A tyrosine on a short helical stretch is the landmark of this site on a DUF411 domain-containing protein from Gammaproteobacteria. Both helices of a 73-residue minibinder reach it.

The target sequence is: MRRMTTTLLLSGSMLFGAVSAQAALPAEATLYKNPQCGCCDAYARHLEAQGIDVAIVDDVELGNVKLQAGVPYGLGSCHTIELGEYWIEGHVPMEAVTAMFDQQPDIDGIGLAGMPIGTPGMPGPQDAPYEVYAFTNQEDAPFMTL

The starting binder is: GGGSPKARRRRALERELNKHEEPMLEHYYKSAKERAKAGAKPFDVSDEAIKKFLKSFRKDMELWFQLYLDSLQ

Predicted complex (target, then binder):
Amino acid sequence: MRRMTTTLLLSGSMLFGAVSAQAALPAEATLYKNPQCGCCDAYARHLEAQGIDVAIVDDVELGNVKLQAGVPYGLGSCHTIELGEYWIEGHVPMEAVTAMFDQQPDIDGIGLAGMPIGTPGMPGPQDAPYEVYAFTNQEDAPFMTL
Amino acid sequence: GGGSPKARRRRALERELNKHEEPMLEHYYKSAKERAKAGAKPFDVSDEAIKKFLKSFRKDMELWFQLYLDSLQ
């Protein structure tokens, strides 16, 4: 004997799965560096391994580039990179770079102060957390800790 | 601290450079030694080359901080 009890509770939660629209990385970058910097060249090779064509510029006053990019002084590194509409200051790991392009935040760029051991272009074991900061016009805020 | 505005700016510059530069120089030196131990030499890791880079990099940071301070005027 069939009992016909049709309780149609269609919660109309059509989960439109959040399509993570992962923004493609720009095809080209310009890396401004100190001419004596080998770790900067290594970071450029790291970006090239991601499919980015990197133009290296080592004959400019790097301080002027950092001022133009709006890099806060405490966030400075041995190179400054223009990648699409964003700046990258220093040896920023690709997880942070891709997150910036995925999120499309209203910022000028992201940076990682100095030349921390274990980052791309700086061989060796990581010995401290990587504090990546977002920056806009000399002001910064936390972006990602790795 | 007393002194001229220019002298105060220079002392502020030196404090900021020392705060950020010393850890940065240490990391660069360690990374160069790790690369040399691994036998991978995409850049010159001799003591002479490292010292040359660090001296050049310090001049870049000093110039940048001076430009930054001037931009606040």

That tyrosine is target Y73. The binder's first helix runs from it along the target loop spanning G114 to P123, and the second returns past target N34 to C37 and E61 to L67. Each trial mutates the baseline, meaning the best binder so far. All structures and changes in binding are computed predictions, unconfirmed by measurement.

## Trial 1: K30H and W64E

Binder K30, in the first helix, rests on target I117. Binder W64, in the second, nestles among target G63, K66, V71, P72, Y73 and G76. For binding, the pair is predicted to be very harmful, and the start remains the baseline. No reliable bound arrangement emerges. Putting a charge where a large aromatic ring sits is a likely cause, though K30H may contribute.

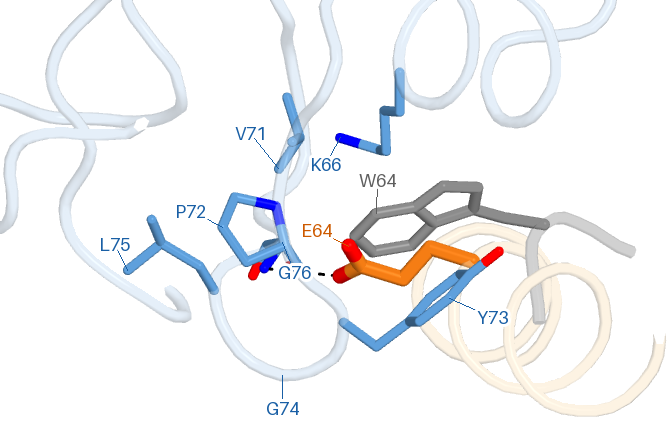
W64E is shown near target K66 and V71 to G76, with the old side chain gray, the new one orange and target residues blue. Throughout, dashed lines are the polar contacts of just the one model drawn; the text counts only contacts that most of the models share.

## Trial 2: A40S, F57Q and F65K

Binder A40, in the connecting loop, has no lasting target contact. In the second helix, F57 grazes target N34 and S77, and F65 lies against target Y73. With these mutations, the target is expected to find the binder a tighter partner, and all three enter the baseline.

Binder Q57 now meets target C78, S40 brushes target P123, and K65 keeps the contact with target Y73, to which the backbone of binder M61 gains a hydrogen bond. Flexible polar side chains may let the helix settle better than the rings do, but no single mutation can take the credit.

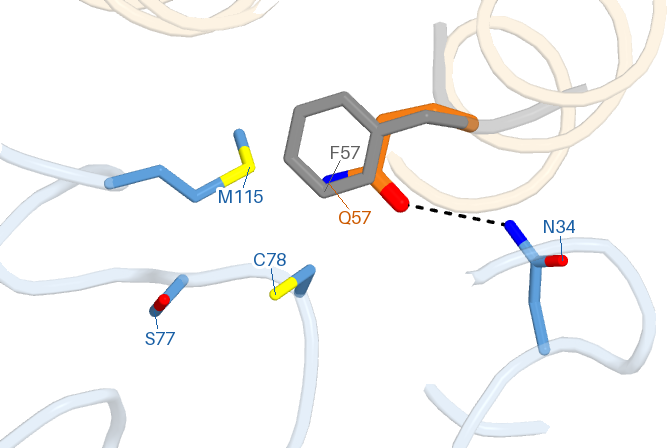
F57Q is shown with target N34, S77, C78 and M115.

## Trial 3: F53Q and Q57G

In the second helix, binder F53 covers target Q36, C37, C78 and M115, while Q57 also touches target C78. The prediction is greatly impaired binding, so the baseline stands. The variant cannot be placed with confidence. Losing the ring and a neighboring side chain plausibly leaves this sulfur-rich patch uncovered, and glycine may also loosen the helix.

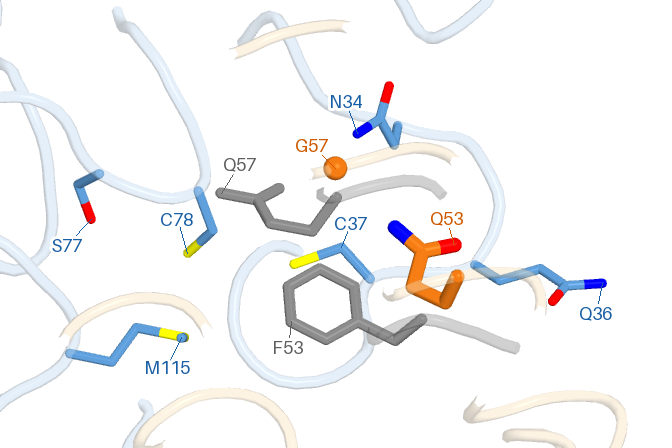
F53Q and Q57G are shown with target Q36, C37, C78 and M115.

## Trial 4: P42M, M61R and W64V

Binder P42, in the loop, touches target P123. Binder M61 hydrogen-bonds through its backbone to target Y73, and W64 spans target residues from G63 to G76. These mutations are predicted to do great harm to binding and are dropped. No dependable complex is modelled. Valine is probably too small to replace tryptophan, although the other changes cloud that reading.

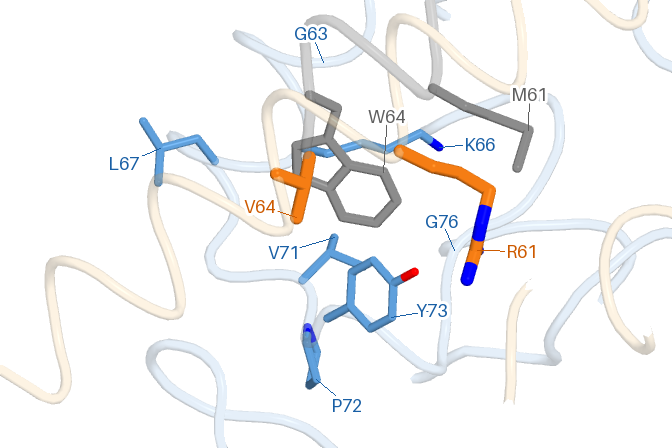
W64V and M61R are shown with target G63, K66, V71 and Y73.

## Trial 5: L63H and K65V

In the second helix, binder L63 leans on target E61, and K65 on target Y73. If both mutations are built in, the predicted result is a much looser partner, and the baseline is kept. There is no trustworthy structure to explain why. Both new residues favor helices less than the old ones, which may matter.

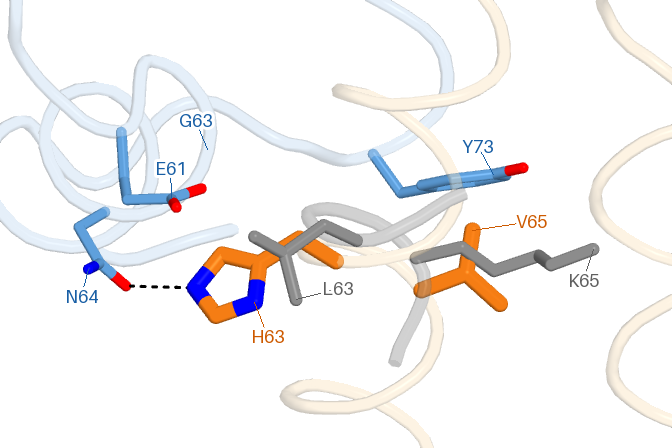
L63H and K65V are shown with target E61, G63, N64 and Y73.

## Trial 6: F43L and K65Y

Binder F43 reaches from the loop to target G38, C39 and M122, while K65 lies along target Y73. Modelled binding is severely impaired, and neither mutation is retained. The binder's position becomes uncertain. Leucine may cover the surface at target G38 less well than a flat ring, or tyrosine may crowd target Y73.

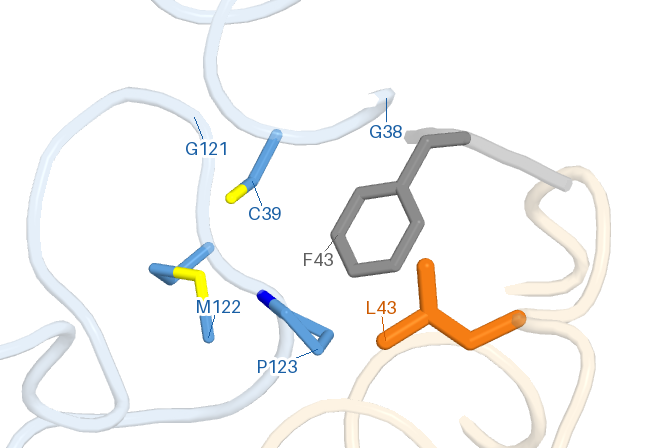
F43L, overlaid on the earlier design's pose, is shown with target G38, C39 and M122.

## Trial 7: Y28M and S56L

Binder Y28, in the first helix, touches target C39, M115 and M122. Binder S56, in the second, hydrogen-bonds to target N34 and touches target Q36. For binding, the pair is predicted to be highly beneficial, and both mutations join the baseline.

Binder M28 now lies against target S77 and M115, and L56 trades the hydrogen bond for packing against target N34. Nearby contacts shift, with binder M24, H27 and S31 gaining target A113, G114 and M115, respectively. Pliable methionine may seat the first helix better while leucine buries more surface, but their shares are unknown.

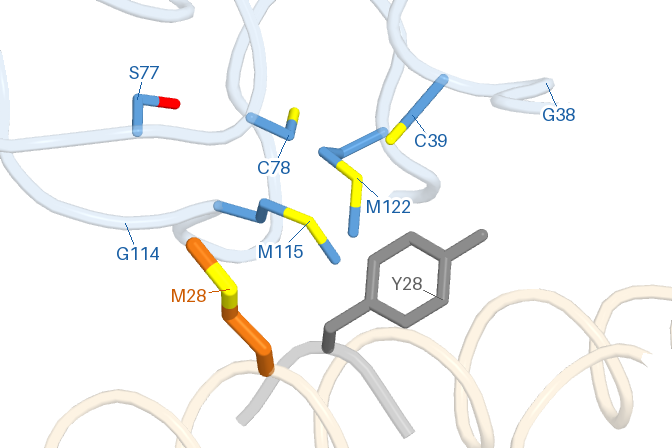
Y28M is shown with target C39, S77, M115 and M122.

## Trial 8: L17Y, L56E and E62D

Binder L17, in the first helix, rests on target Y73, which binder E62 only skims. Binder L56 sits against target N34. The target is expected to find this variant a far looser partner, so the baseline holds. No clear binding mode appears. A charge at position 56 or extra bulk at 17 could disturb the packing.

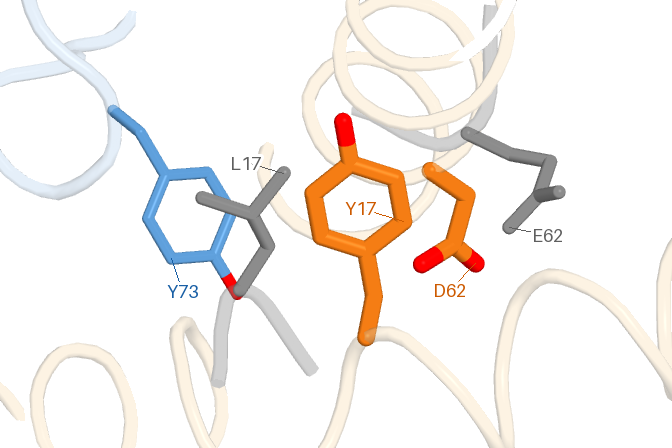
L17Y and E62D are shown beside target Y73.

## Trial 9: K19E and E21D

In the first helix, binder K19 makes no persistent target contact, while E21 both touches and hydrogen-bonds to target Y73. The prediction is essentially unaltered binding, and the baseline stays. Binder E19 remains off the interface and the shorter D21 preserves the hydrogen bond, which may explain the tolerance despite some lost contacts at binder Q57 and M61.

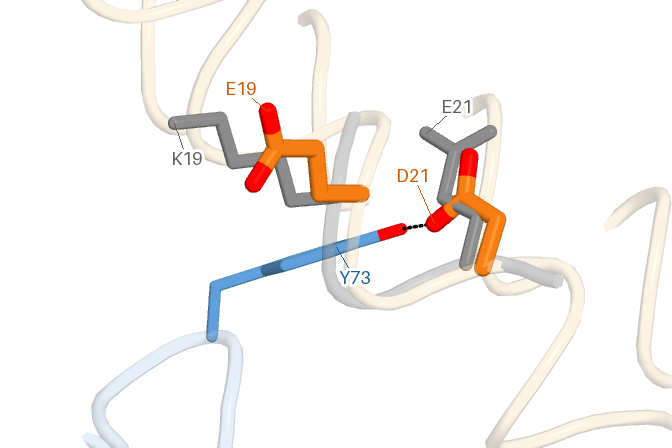
E21D and K19E are shown with target Y73.

## Trial 10: D60F, L63Y and L67Y

Along the second helix, binder D60 touches target L62 and hydrogen-bonds to the backbone of target G63. Binder L63 and L67 meet target E61 and N64, respectively. The set is predicted to be very damaging to binding and is discarded. No convincing complex forms, perhaps because three aromatic rings overcrowd this fairly polar edge.

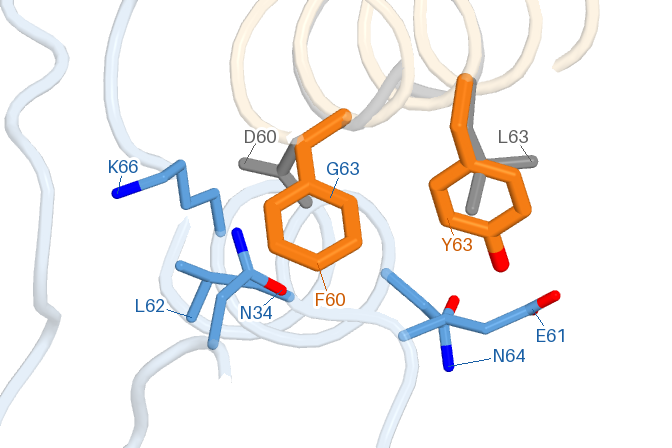
D60F and L63Y, overlaid on the earlier design's pose, are shown with target E61 to N64.

## Trial 11: L17Q and R35L

Far apart on the first helix, binder L17 touches target Y73, and R35 lies across target C39, M122 and P123. Engineering in both mutations gives a much looser predicted partner, leaving the baseline in place.

The new side chains reach the same target residues, although binder E21 stops packing against target Y73 and binder F53 loses target C37. These modest changes do not readily explain so large a drop.

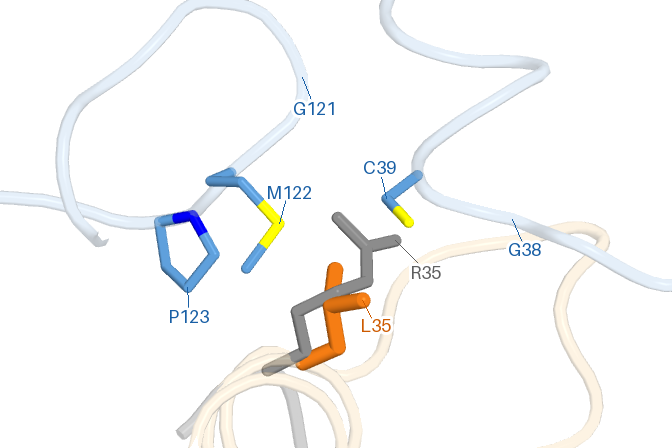
R35L is shown with target G38, C39, M122 and P123.

## Trial 12: L17R and M61W

Binder L17 and M61 both lean on target Y73, with M61 adding its backbone hydrogen bond. Computed binding is sharply impaired, and the pair is set aside. No reliable placement is found. Two larger side chains, one of them charged, may leave too little room for the target's tyrosine.

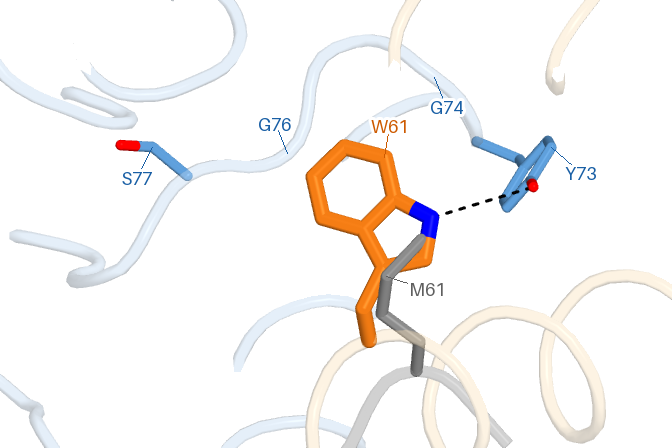
M61W is shown with target Y73, G74, G76 and S77.

## Trial 13: D60N and L63M

Binder D60 contacts target L62 and the backbone of target G63, while binder L63 rests on target E61. For binding, the pair is predicted to be very harmful, so the baseline continues. The bound geometry is unresolved. Because size changes little, aspartate's charge or leucine's branched shape may be what counts.

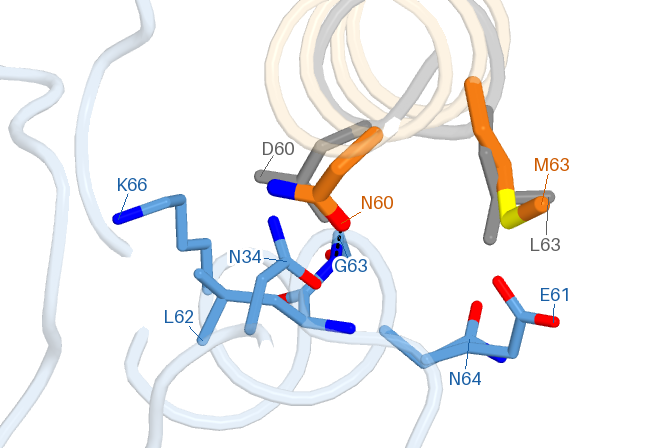
D60N and L63M are shown with target E61, L62, G63 and K66.

## Trial 14: H27Y and D60Q

Binder H27, in the first helix, touches target G114 and M115 and hydrogen-bonds to the latter's backbone. Binder D60 sits at target L62 and G63. The target is expected to hold this variant far more loosely, and it is not kept. No credible pose results. Both old residues bond to target backbone, where longer replacements may overshoot.

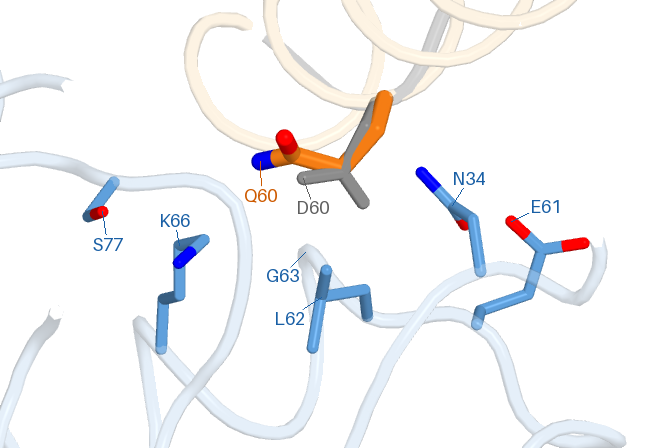
D60Q is shown with target N34, L62, G63 and K66.

## Trial 15: K65Y and L67W

Late in the second helix, binder K65 touches target Y73, and L67 touches target N64. The prediction is heavily impaired binding, and the baseline is unchanged. New contacts cannot be assigned reliably. Aromatic bulk may fit poorly at either position, as trials 6 and 10 also suggest without isolating it.

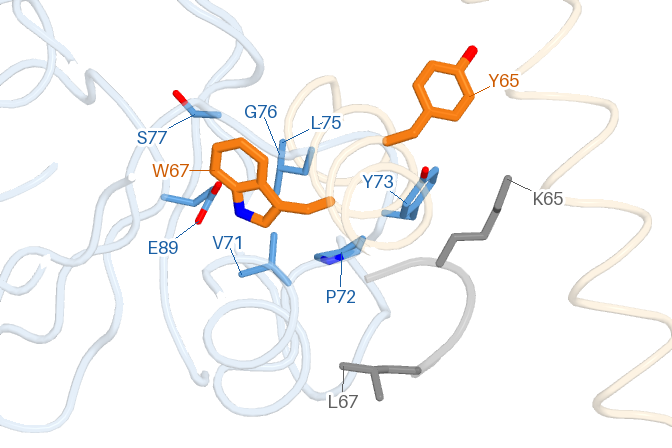
L67W and K65Y, overlaid on the earlier design's pose, are shown with target V71, P72, Y73 and G76.

## Trial 16: E21D and P42E

Binder E21 touches and hydrogen-bonds to target Y73, while P42 has no stable target contact in this baseline. The pair is predicted to benefit binding, and both mutations are carried forward.

Binder D21 keeps both interactions, and E42 forms a salt bridge with target R45, though binder D60 loses its hydrogen bond to target G63. Since E21D makes little difference alongside K19E in trial 9, the new charge pair is the likelier source of the gain.

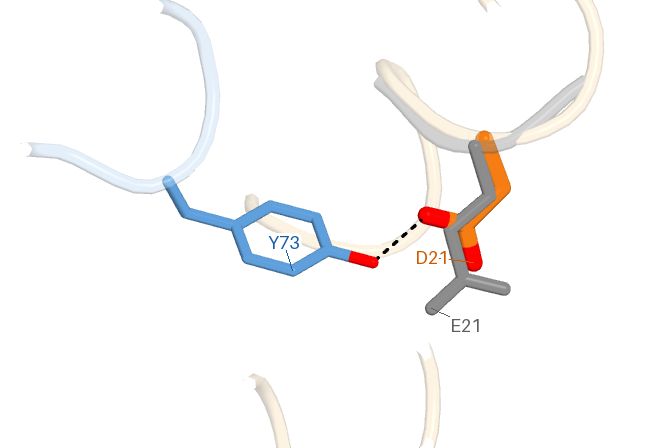
E21D is shown beside target Y73.

## Trial 17: H27V and E42Y

Binder H27 touches target G114 and hydrogen-bonds to the backbone of target M115, while E42 pairs with target R45. With both replaced, the binder is modelled as a much looser partner, so the baseline stays.

Binder V27 only brushes target M115, Y42 rests on target R45 without a salt bridge, and M24 loses target A113 and G114. Giving up both polar links probably outweighs the contacts gained at binder F43 and D60.

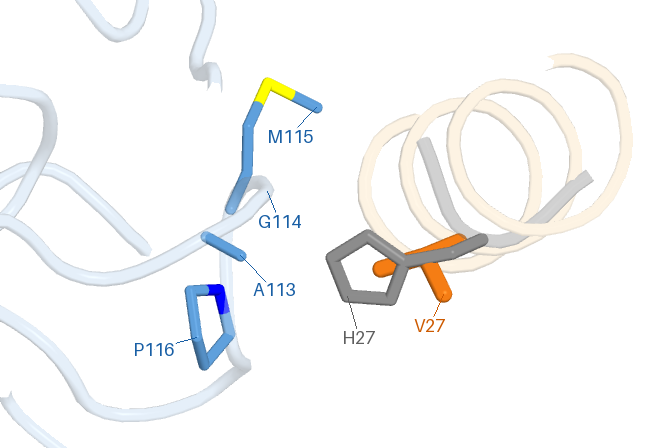
H27V is shown with target A113 to P116.

## Trial 18: H20N, M28F and F53T

Binder H20 touches target Y73 and G74, M28 meets target S77, G114 and M115, and F53 covers target N34, Q36, C37, C78 and M115. Predicted binding is greatly impaired, and the mutations are not adopted.

Binder N20 keeps its neighbors and F28 loses target S77, while T53 makes no lasting contact. Binder H27 also loses its hydrogen bond. Removing the ring at 53 is a likely cause, consistent with trial 3, but the rigid ring at 28 may add to the damage.

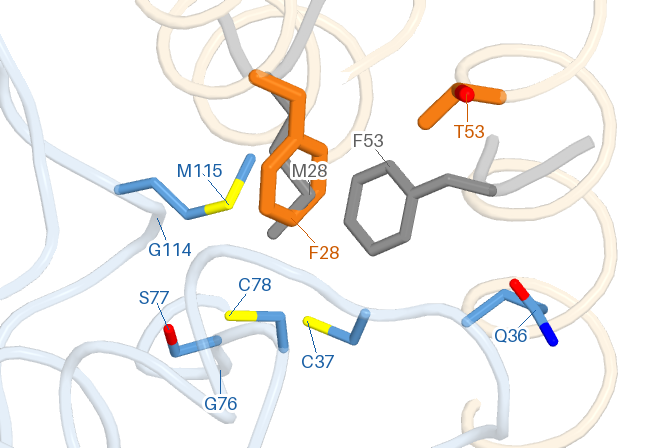
M28F and F53T are shown with target Q36, C37, S77, C78 and M115.

## The resulting binder

The best design is the baseline from trial 16, predicted to bind far better than the start and modelled with a confident interface. It carries E21D, Y28M, A40S, P42E, S56L, F57Q and F65K.

Its sequence is: GGGSPKARRRRALERELNKHDEPMLEHMYKSAKERAKAGSKEFDVSDEAIKKFLKLQRKDMELWKQLYLDSLQ

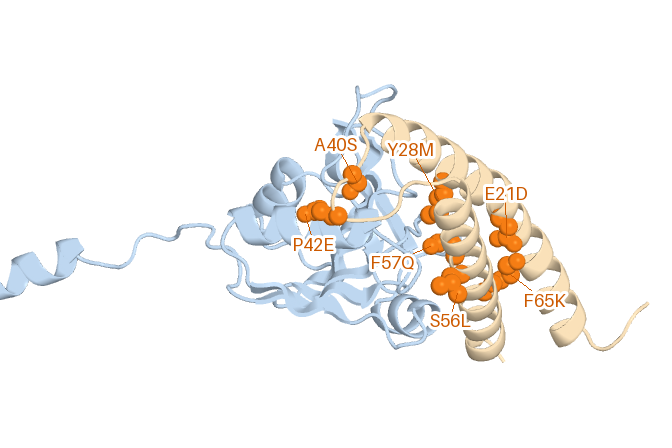
The final complex is shown with the target pale blue, the binder pale orange and side chains that differ from the start as orange spheres.

## What the target wants

Every trial combines mutations, so preferences at single positions are inferences. The predictions favor two aromatic anchors on the binder: W64 beside target V71 to G76, and F53 over target C37, C78 and M115. Around the latter, they favor flexible M28 with aliphatic L56, and polar Q57, which in the final model hydrogen-bonds to the backbone of target S77.

Target Y73 is best served by a mixed collar of binder residues: nonpolar L17 and M61, the long chain of K65, and an acid at 21 for hydrogen bonding. Elsewhere, the predictions favor binder H27 bonding to the backbone of target M115, R35 lying along target M122 and P123, and an acid at 42 facing target R45.

They disfavor shrinking either anchor or making it polar, crowding target Y73 with bigger rings, and replacing binder D60, L63 and L67 along target E61 to N64, where even a conservative pair of mutations sharply weakens predicted binding.